Designing an antibody against a RelE toxin

The target is the addiction module toxin RelE from Nanoarchaeota, possibly a single domain of it. The site is a charged helical face with neighboring loops and strands, and the binder is an antibody Fv.

Target sequence: MFTIEYTDKVNKFLDKVKNRDPILYKSIVRKIEQIEESPYRFKPLRYDLKHYRRVHVKEPFVLVYKIDEKNRKIIIIDIDHHDKIYKKRFE

Starting design: VH: QVQLQQSGPELVRPGASVKMSCKASGYDFLSFLLHWVKQRPGQALEWIGMIDPDEGDTTLNQKFRGKATLNVDKSSNTAYMQLSSLTSEDSAVYYCARRRRGKAYWGQGTTLTVSS VL: DIQMTQSPASLSASVGETVTITCRASENITGLLTWYQQKQGKSPQLLVYNADNLGEGVPSRFSGSGSGTQFSLKINSLQPEDFGGYFCQHNYGPTYTFGGGTKLEVK

Backbone model:
């Protein structure tokens, strides 16, 4: 069974937006539900980083997650502005 | 209480198109993928495809590309499937379904009969 | 699309027996496999999700196992209500695929 884990960065972000931007918060929760059901449905972050995936949430935000197949974990790595996400390194 | 209420039986001629509906209630319609499944009498379940009701994105089984079109109406919490160029092979019961972890909710099915 | 080969296609058994149904995936699907039960004239009902987790309200006589490409559903001590159809389905994506089904009949 795949378990969902959140980085500290994502937890802090979610705590901040829960009351301040409930539309964004709800969009994030919706995508996490879909990720849990179908982890491989969304596009890879890059074609050579098969285990890192991205999904758009309320514009302009993008959610990045990682699939750790060996440990059956889905790790919600980052949620940020699309301009910042595509400039970051995920190794 | 989660419910998926499907439209009634359809009797159509070969070559026609049909549009059937699946009305959702008791949950946040936009939060979950909605699936469509075909079953001919006495035969296996066939996955047709799924739709993200929030964004309208669809994924179809290769067999049903060009046959099935999936849509939603967010304001009425209703999903639609259109089947085109009907033949007798399209005569079946069609289900909509939503699932999460250990629970799946299925509509009651829509029977489609294609006859001359 | 990933193919699911389910066996046997039909199975006869008596109340109280233990039976096993198998599914093989054409590609590695990790543990992303679901088992459904379908009684004649009814919508399918979820039995097992993610290969080995029981669905809500499913009796403990049902169990699933497997990972990668090989999966099994085991029914211990069959009850009269267990006769009917059984289907596996992968949810690995991007598409899903059902197995061909198993009809479990009373001997």
């Amino acid at each position: 069974m795949f378990t969902i884990e959140y980085t500290d960065k994502v937890n802090k972000f979610l705590d901040k937006v829960k009351n301040r931007d409930p539309i964004l918060y709800k969009s994030i929760v919706r995508k996490i539900e879909q990720i849990e059901e179908s982890p491989y449905r969304f596009k890879p972050l890059r074609y050579d980083l098969k285990h890192y995936r991205r999904v758009h949430v309320k514009e302009p935000f993008v959610l990045v997650y990682k699939i750790d197949e060996k440990n059956r974990k889905i790790i919600i790595i980052d949620i940020d502005h699309h301009d910042k996400i595509y400039k970051k390194r995920f190794e | 209480q989660v419910q998926l209420q499907q439209s009634g039986p359809e009797l159509v001629r070969p070559g026609a198109s049909v549009k059937m509906s699946c009305k959702a209630s008791g949950y946040d319609f936009l939060s979950f993928l909605l699936h469509w499944v075909k079953q001919r009498p006495g035969q296996a379940l066939e996955w047709i495809g799924m739709i993200d009701p929030d964004e309208g994105d669809t994924t179809l089984n290769q067999k049903f590309r060009g046959k099935a079109t999936l849509n939603v109406d967010k304001s009425s919490n209703t999903a639609y499937m259109q089947l085109s160029s009907l033949t007798s092979e399209d005569s079946a019961v069609y289900y909509c379904a939503r699932r999460r972890r250990g629970k799946a909710y299925w509509g009651q099915g829509t029977t489609l009969t294609v006859s001359s | 699309d990933i193919q699911m080969t389910q066996s046997p296609a039909s199975l006869s058994a008596s109340v109280g027996e233990t039976v096993t149904i198998t599914c093989r995936a054409s590609e590695n699907i990790t543990g992303l496999l679901t088992w459904y039960q379908q009684k004649q004239g009814k919508s399918p009902q979820l039995l097992v999700y993610n290969a080995d987790n029981l669905g809500e309200g499913v009796p403990s006589r049902f169990s699933g196992s497997g990972s990668g490409t090989q999966f099994s559903l085991k029914i211990n001590s069959l009850q009269p209500e267990d006769f009917g159809g059984y289907f596996c389905q992968h949810n690995y994506g991007p598409t899903y695929t059902f197995g061909g089904g198993t009809k479990l009949e009373v001997k």

The helix presents basic Lys26, Arg30 and Lys31, then acidic Glu33, Glu36 and Glu37, before a loop running from Ser38 to Phe42. Binder residues carry H: or L: for the heavy or light chain, numbered sequentially along each, and target residues have no prefix. All structures and binding outcomes here are predictions from modeling, not measurements. Each variant is built on the incumbent, the best design so far, and compared with it.

Q: L:Tyr96 in CDR-L3 only grazes Glu37 and Ser38. What comes of changing L:tyrosine 96 to histidine?

A: Predicted binding is improved, and the variant becomes the incumbent. Histidine hydrogen bonds to Ser38, perhaps because its smaller ring places a polar atom at a better distance.

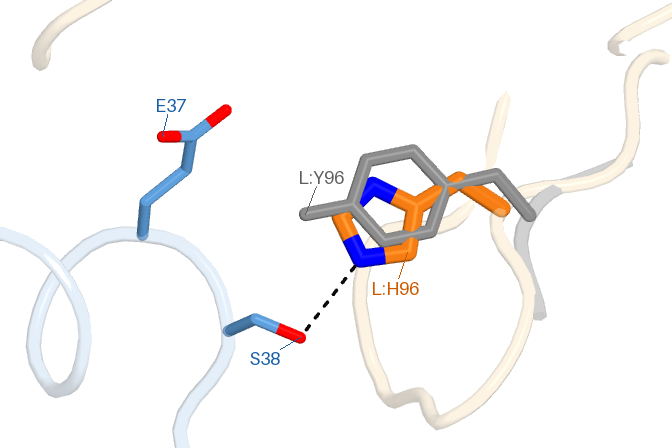
L:tyrosine 96 to histidine near Glu37 and Ser38, with the old side chain gray, the new one orange and target residues blue. Each close-up shows one of several predicted models, with close polar atoms joined by dashes; a bond that most other predictions lack is treated as absent in the text.

Q: L:Thr30 rests against Glu69, and L:Tyr92 against Tyr40. What if we change L:threonine 30 to valine and L:tyrosine 92 to leucine?

A: Predicted affinity is much higher, and both substitutions are kept. Valine adds contact with Phe2, while leucine still lies against Tyr40 and gains a backbone-to-backbone hydrogen bond with it. Compact nonpolar side chains may fit this aromatic patch better, though neither can be credited alone.

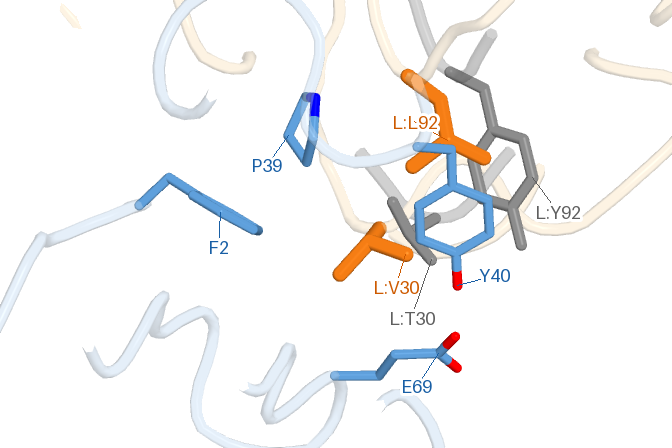
L:tyrosine 92 to leucine and L:threonine 30 to valine, with Phe2, Pro39, Tyr40 and Glu69.

Q: L:Leu92 holds Tyr40, and L:His96 contacts Glu37 and Ser38. How does changing L:leucine 92 to tyrosine and L:histidine 96 to tyrosine fare?

A: It scores far below the incumbent. The tyrosines hydrogen bond to Ser38 and Glu37 respectively, but the backbone bond with Tyr40 disappears. Two large rings may distort the loop's fit.

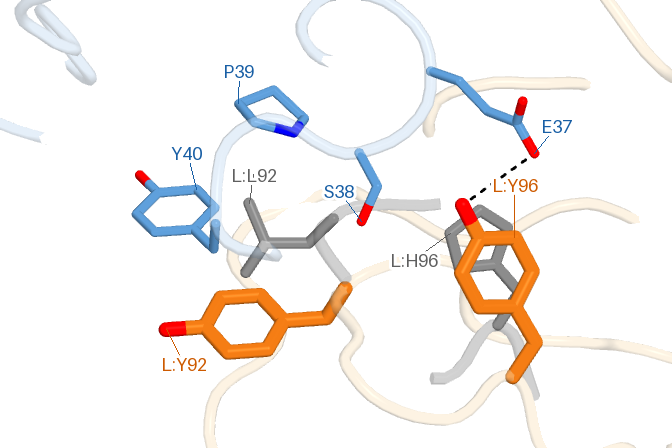
L:leucine 92 to tyrosine and L:histidine 96 to tyrosine, beside Glu37, Ser38, Pro39 and Tyr40.

Q: H:Arg99 in CDR-H3 makes only faint contact with Glu37. What happens on changing H:arginine 99 to glutamate?

A: Predicted binding is sharply reduced. The model yields no reliable pose, plausibly because the new acid would face the helix's acidic end.

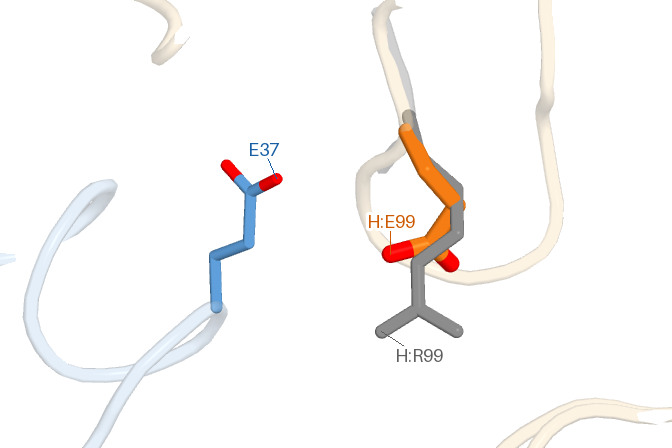
H:arginine 99 to glutamate near Glu37, laid onto the incumbent's pose.

Q: H:Ser31 hydrogen bonds to Arg30, and H:Glu55 forms a salt bridge with Lys31. What about H:serine 31 to aspartate with H:glutamate 55 to aspartate?

A: The pair outperforms the incumbent in silico and replaces it. H:Asp31 makes a salt bridge with Arg30, and H:Asp55 keeps the one with Lys31. H:Arg99 now pairs with Glu37, although H:His35 loses its bond there. Better charge matching is a likely reason for the gain.

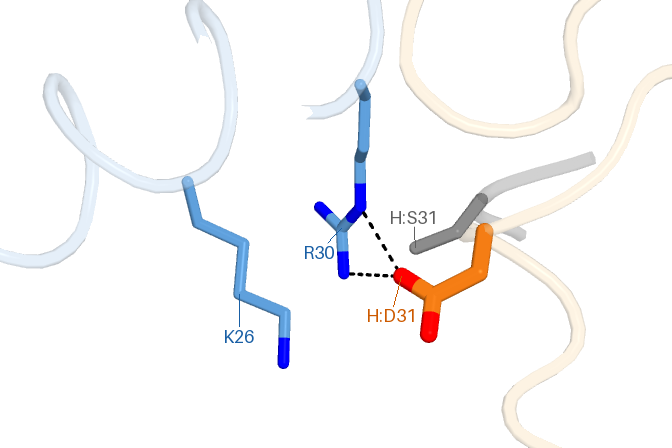
H:serine 31 to aspartate, with Lys26 and Arg30.

Q: H:Asp52 bonds to Lys31 and Gln34, and L:Asn91 to the backbone at Glu37 and Ser38. What follows from H:aspartate 52 to glutamate and L:asparagine 91 to serine?

A: The variant is far inferior by the score. Its placement is too uncertain to read contacts from. Lengthening one side chain and shortening the other may spoil closely spaced polar bonds.

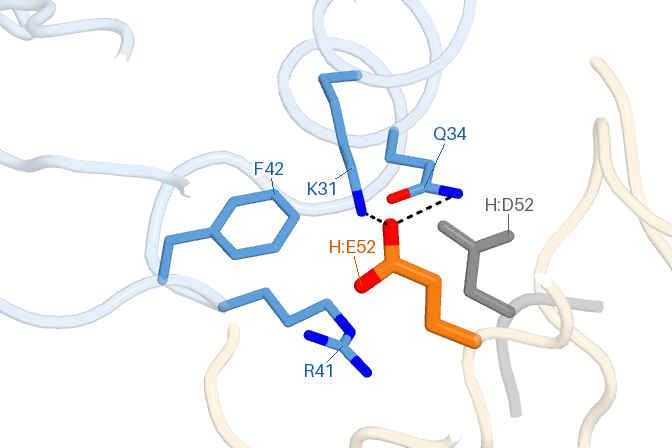
H:aspartate 52 to glutamate, with Lys31, Gln34, Arg41 and Phe42.

Q: H:Asp57 pairs with Arg41, and L:Leu32 lies against Phe2 and Pro39. What is the effect of H:aspartate 57 to glycine and L:leucine 32 to glycine?

A: Predicted affinity is much lower. H:Gly57 reaches Arg41 only through a backbone hydrogen bond, and L:Gly32 has no stable contact. Losing a salt bridge and nonpolar packing together probably explains the drop.

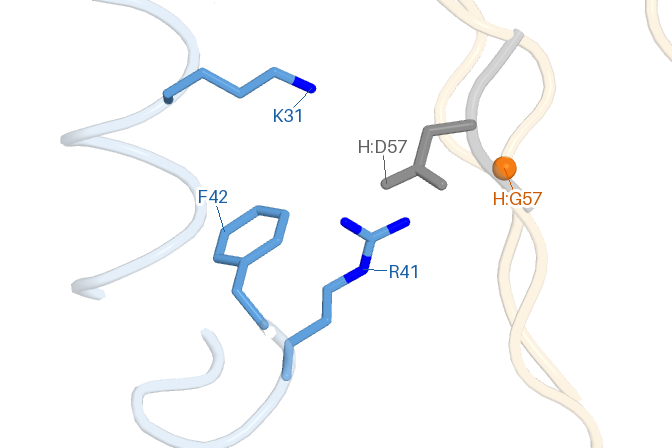
H:aspartate 57 to glycine, with Lys31, Arg41 and Phe42.

Q: H:Asp31 pairs with Arg30, while L:Gly93 skims Ser38, Tyr40 and Arg41. Suppose we change H:aspartate 31 to serine and L:glycine 93 to serine?

A: This underperforms heavily in silico. Both serines merely brush the target, and the salt bridges from H:Asp31 and H:Arg99 are gone. The missing charge is a suspect, but either substitution could contribute.

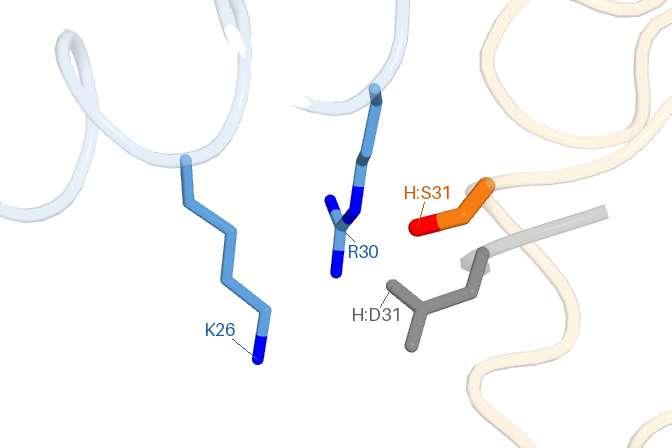
H:aspartate 31 to serine, with Lys26 and Arg30.

Q: Starting again from the salt bridge with Arg30, what does H:aspartate 31 to valine do alone?

A: Predicted binding is greatly reduced. Valine touches Arg30 and Glu33, but H:Leu30 loses its backbone bond to Arg30. Nonpolar contact seems a poor replacement for the charge pair.

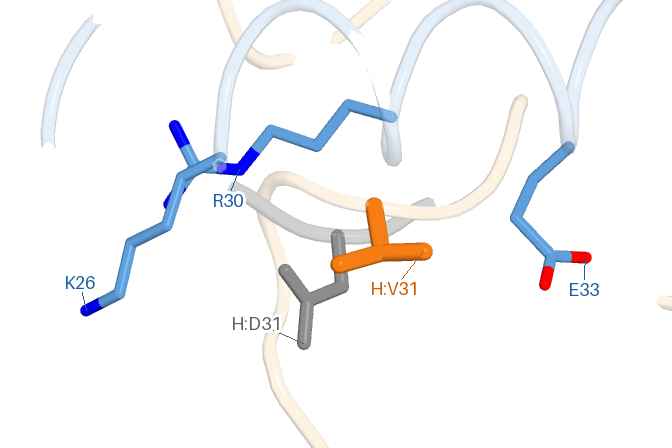
H:aspartate 31 to valine, with Lys26, Arg30 and Glu33.

Q: And a smaller side chain facing Arg30, H:aspartate 31 to alanine?

A: It too scores far below the incumbent. Alanine touches Arg30 without a salt bridge. Since small and branched replacements both lose, the likely cause is the absent carboxylate rather than crowding.

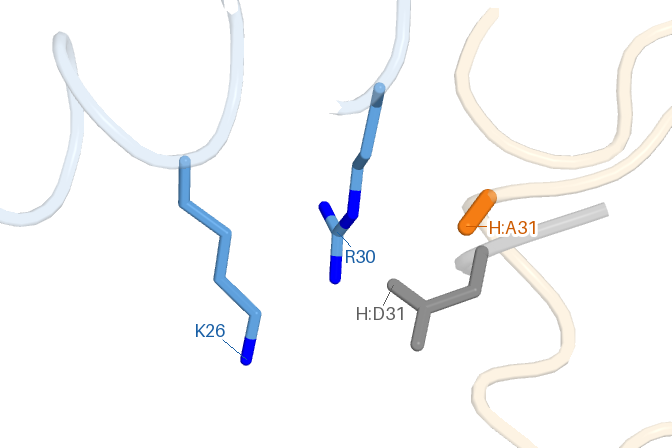
H:aspartate 31 to alanine, with Lys26 and Arg30.

Q: L:Asn50 just reaches Met1, and L:Gly93 lightly touches the Tyr40 loop. How do L:asparagine 50 to tryptophan and L:glycine 93 to isoleucine compare?

A: Predicted affinity falls steeply. Tryptophan meets Phe2 and isoleucine grazes Tyr40, but L:Asn91 and L:Leu92 lose their backbone bonds to Ser38. Added bulk may displace CDR-L3.

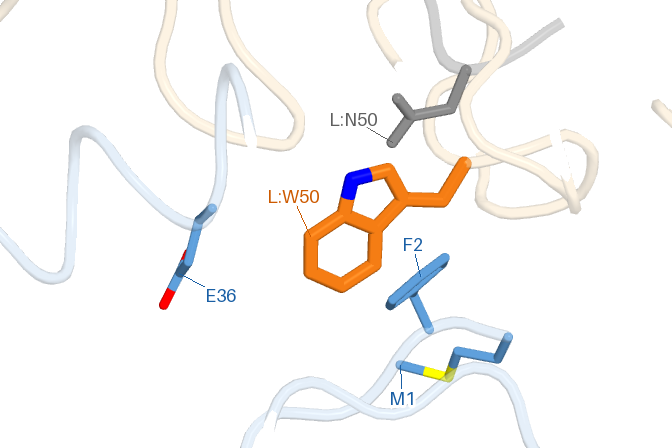
L:asparagine 50 to tryptophan, with Met1, Phe2 and Glu36.

Q: H:Asp31 pairs with Arg30, and L:Leu92 bonds through its backbone to Ser38 and Tyr40. What results from H:aspartate 31 to alanine with L:leucine 92 to tyrosine?

A: The combination is far inferior by the score. Alanine again lacks the salt bridge, and tyrosine holds Tyr40 but releases Ser38. Alanine alone already costs a great deal, so tyrosine's share is unclear.

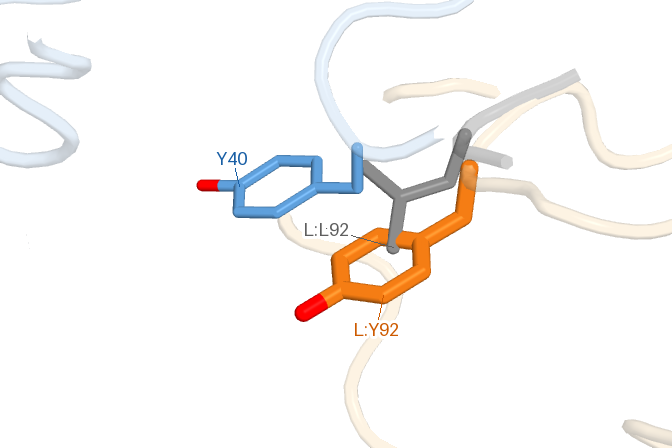
L:leucine 92 to tyrosine, beside Tyr40.

Q: H:Leu30 and H:Asp54 both press against Arg30, the aspartate also forming a salt bridge. What if we change H:leucine 30 to valine and H:aspartate 54 to proline?

A: The variant scores far below the incumbent. Valine keeps only a backbone bond, proline keeps only packing, and H:Asp28 also loses its salt bridge to Arg30. Dismantling the acidic ring around this arginine is probably costly.

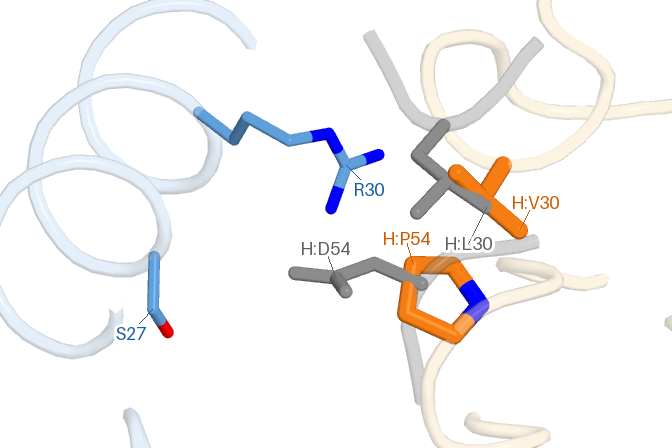
H:aspartate 54 to proline and H:leucine 30 to valine, with Ser27 and Arg30.

Q: H:Asp28 bridges to Lys26 and Arg30, while L:Gly93 sits lightly by Tyr40. What comes of H:aspartate 28 to proline and L:glycine 93 to serine?

A: Predicted binding is strongly reduced. Proline makes no lasting contact, serine adds little, and the pose shifts, with H:Leu30 leaving Arg30. The aspartate may anchor this edge, though it is not tested alone.

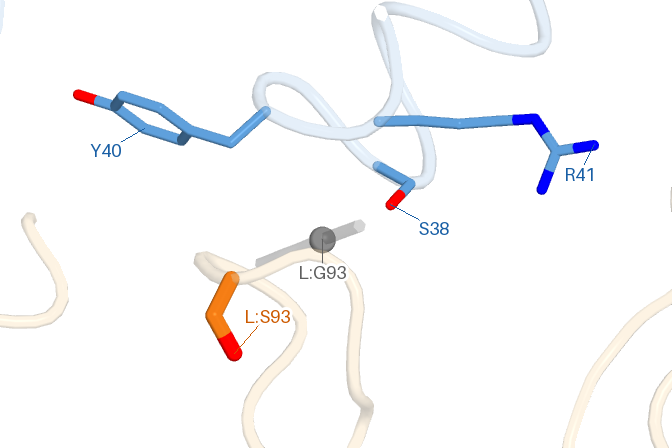
L:glycine 93 to serine, with Ser38, Tyr40 and Arg41.

Q: With H:Asp28 pairing with Lys26 and Arg30, and L:Leu92 holding Ser38 and Tyr40, what about H:aspartate 28 to arginine and L:leucine 92 to valine?

A: Predicted affinity is much lower. Valine preserves leucine's contacts, whereas arginine trades two salt bridges for a positive charge near Lys26. That makes the charge reversal the likelier cause.

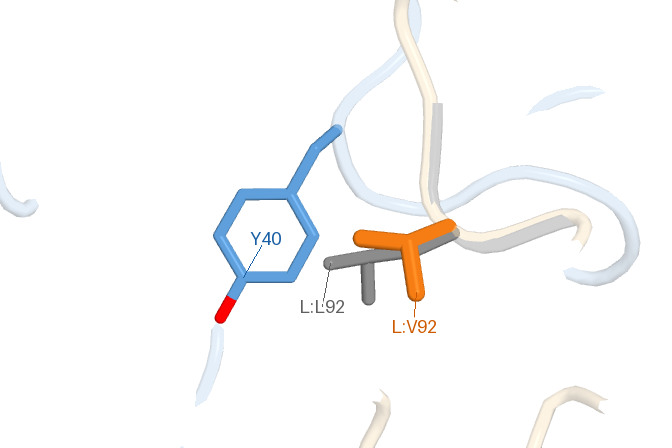
L:leucine 92 to valine, beside Tyr40.

Q: L:Gly31 hardly touches Arg72. What does L:glycine 31 to serine do?

A: Predicted binding is essentially unchanged, and the incumbent stays. Serine only brushes Met1 and Arg72, suggesting that this position has little to grip.

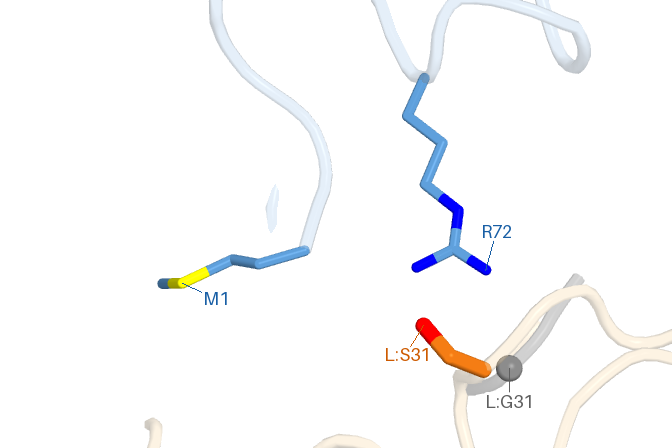
L:glycine 31 to serine, with Met1 and Arg72.

Q: H:Arg101 contacts Met1, Glu36 and Glu37, and L:Val30 lies against Phe2, Glu69 and Arg72. What happens with H:arginine 101 to histidine and L:valine 30 to aspartate?

A: The variant scores about level with the incumbent and is not adopted. Histidine loses the Glu36 salt bridge, and aspartate sits near the like-charged Glu69. Both keep their backbone bonds and some packing, but the contacts do not explain why so little changes.

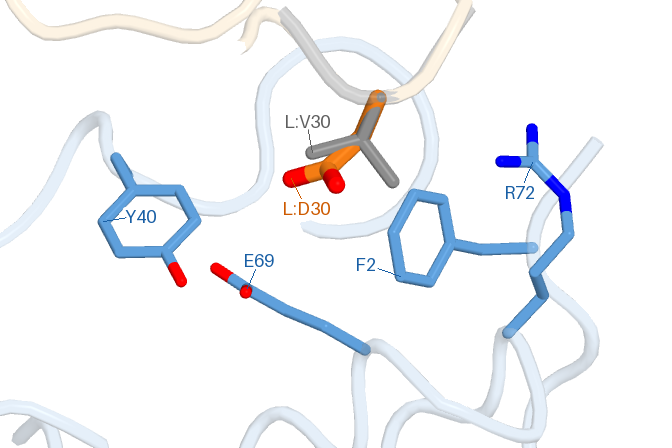
L:valine 30 to aspartate, with Phe2, Tyr40, Glu69 and Arg72.

The best design carries H:Asp31, H:Asp55, L:Val30, L:Leu92 and L:His96. It scores far above the start, with a confidently modeled interface.

Final design: VH: QVQLQQSGPELVRPGASVKMSCKASGYDFLDFLLHWVKQRPGQALEWIGMIDPDDGDTTLNQKFRGKATLNVDKSSNTAYMQLSSLTSEDSAVYYCARRRRGKAYWGQGTTLTVSS VL: DIQMTQSPASLSASVGETVTITCRASENIVGLLTWYQQKQGKSPQLLVYNADNLGEGVPSRFSGSGSGTQFSLKINSLQPEDFGGYFCQHNLGPTHTFGGGTKLEVK

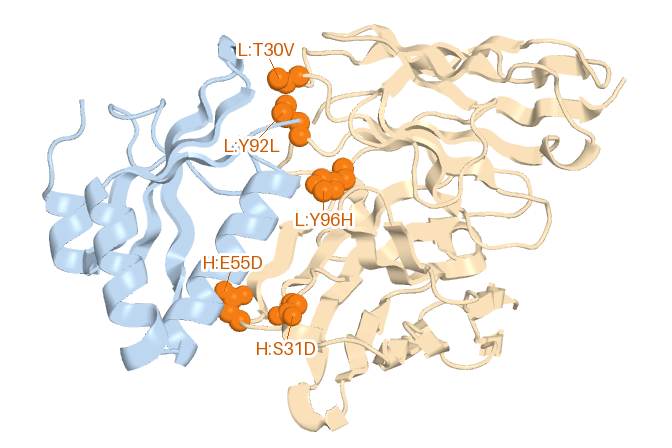
The final complex, target pale blue and binder pale orange, with side chains that differ from the start as orange spheres.

The predictions favor matching the helix charge for charge. Aspartates at H:28, H:31 and H:54 surround Arg30, with H:28 also reaching Lys26, while those at H:52 and H:55 meet Lys31 and one at H:57 meets Arg41. Single substitutions support H:Asp31 most directly. Opposite Glu37, Glu33 and Glu36 sit arginines at H:99, H:100 and H:101 respectively, although the last may be replaceable.

For the light chain, the predictions favor moderately sized nonpolar side chains at L:30, L:32 and L:92 against Phe2, Pro39 and Tyr40, with histidine at L:96 and asparagine at L:91 bonding to the Glu37 and Ser38 turn. They argue against removing acids near Arg30 or reversing charges at H:28 and H:99. More tentatively, because these changes come only in pairs, they also disfavor restoring tyrosine at L:92, resizing H:Asp52 or L:Asn91, and replacing the glycine at L:93.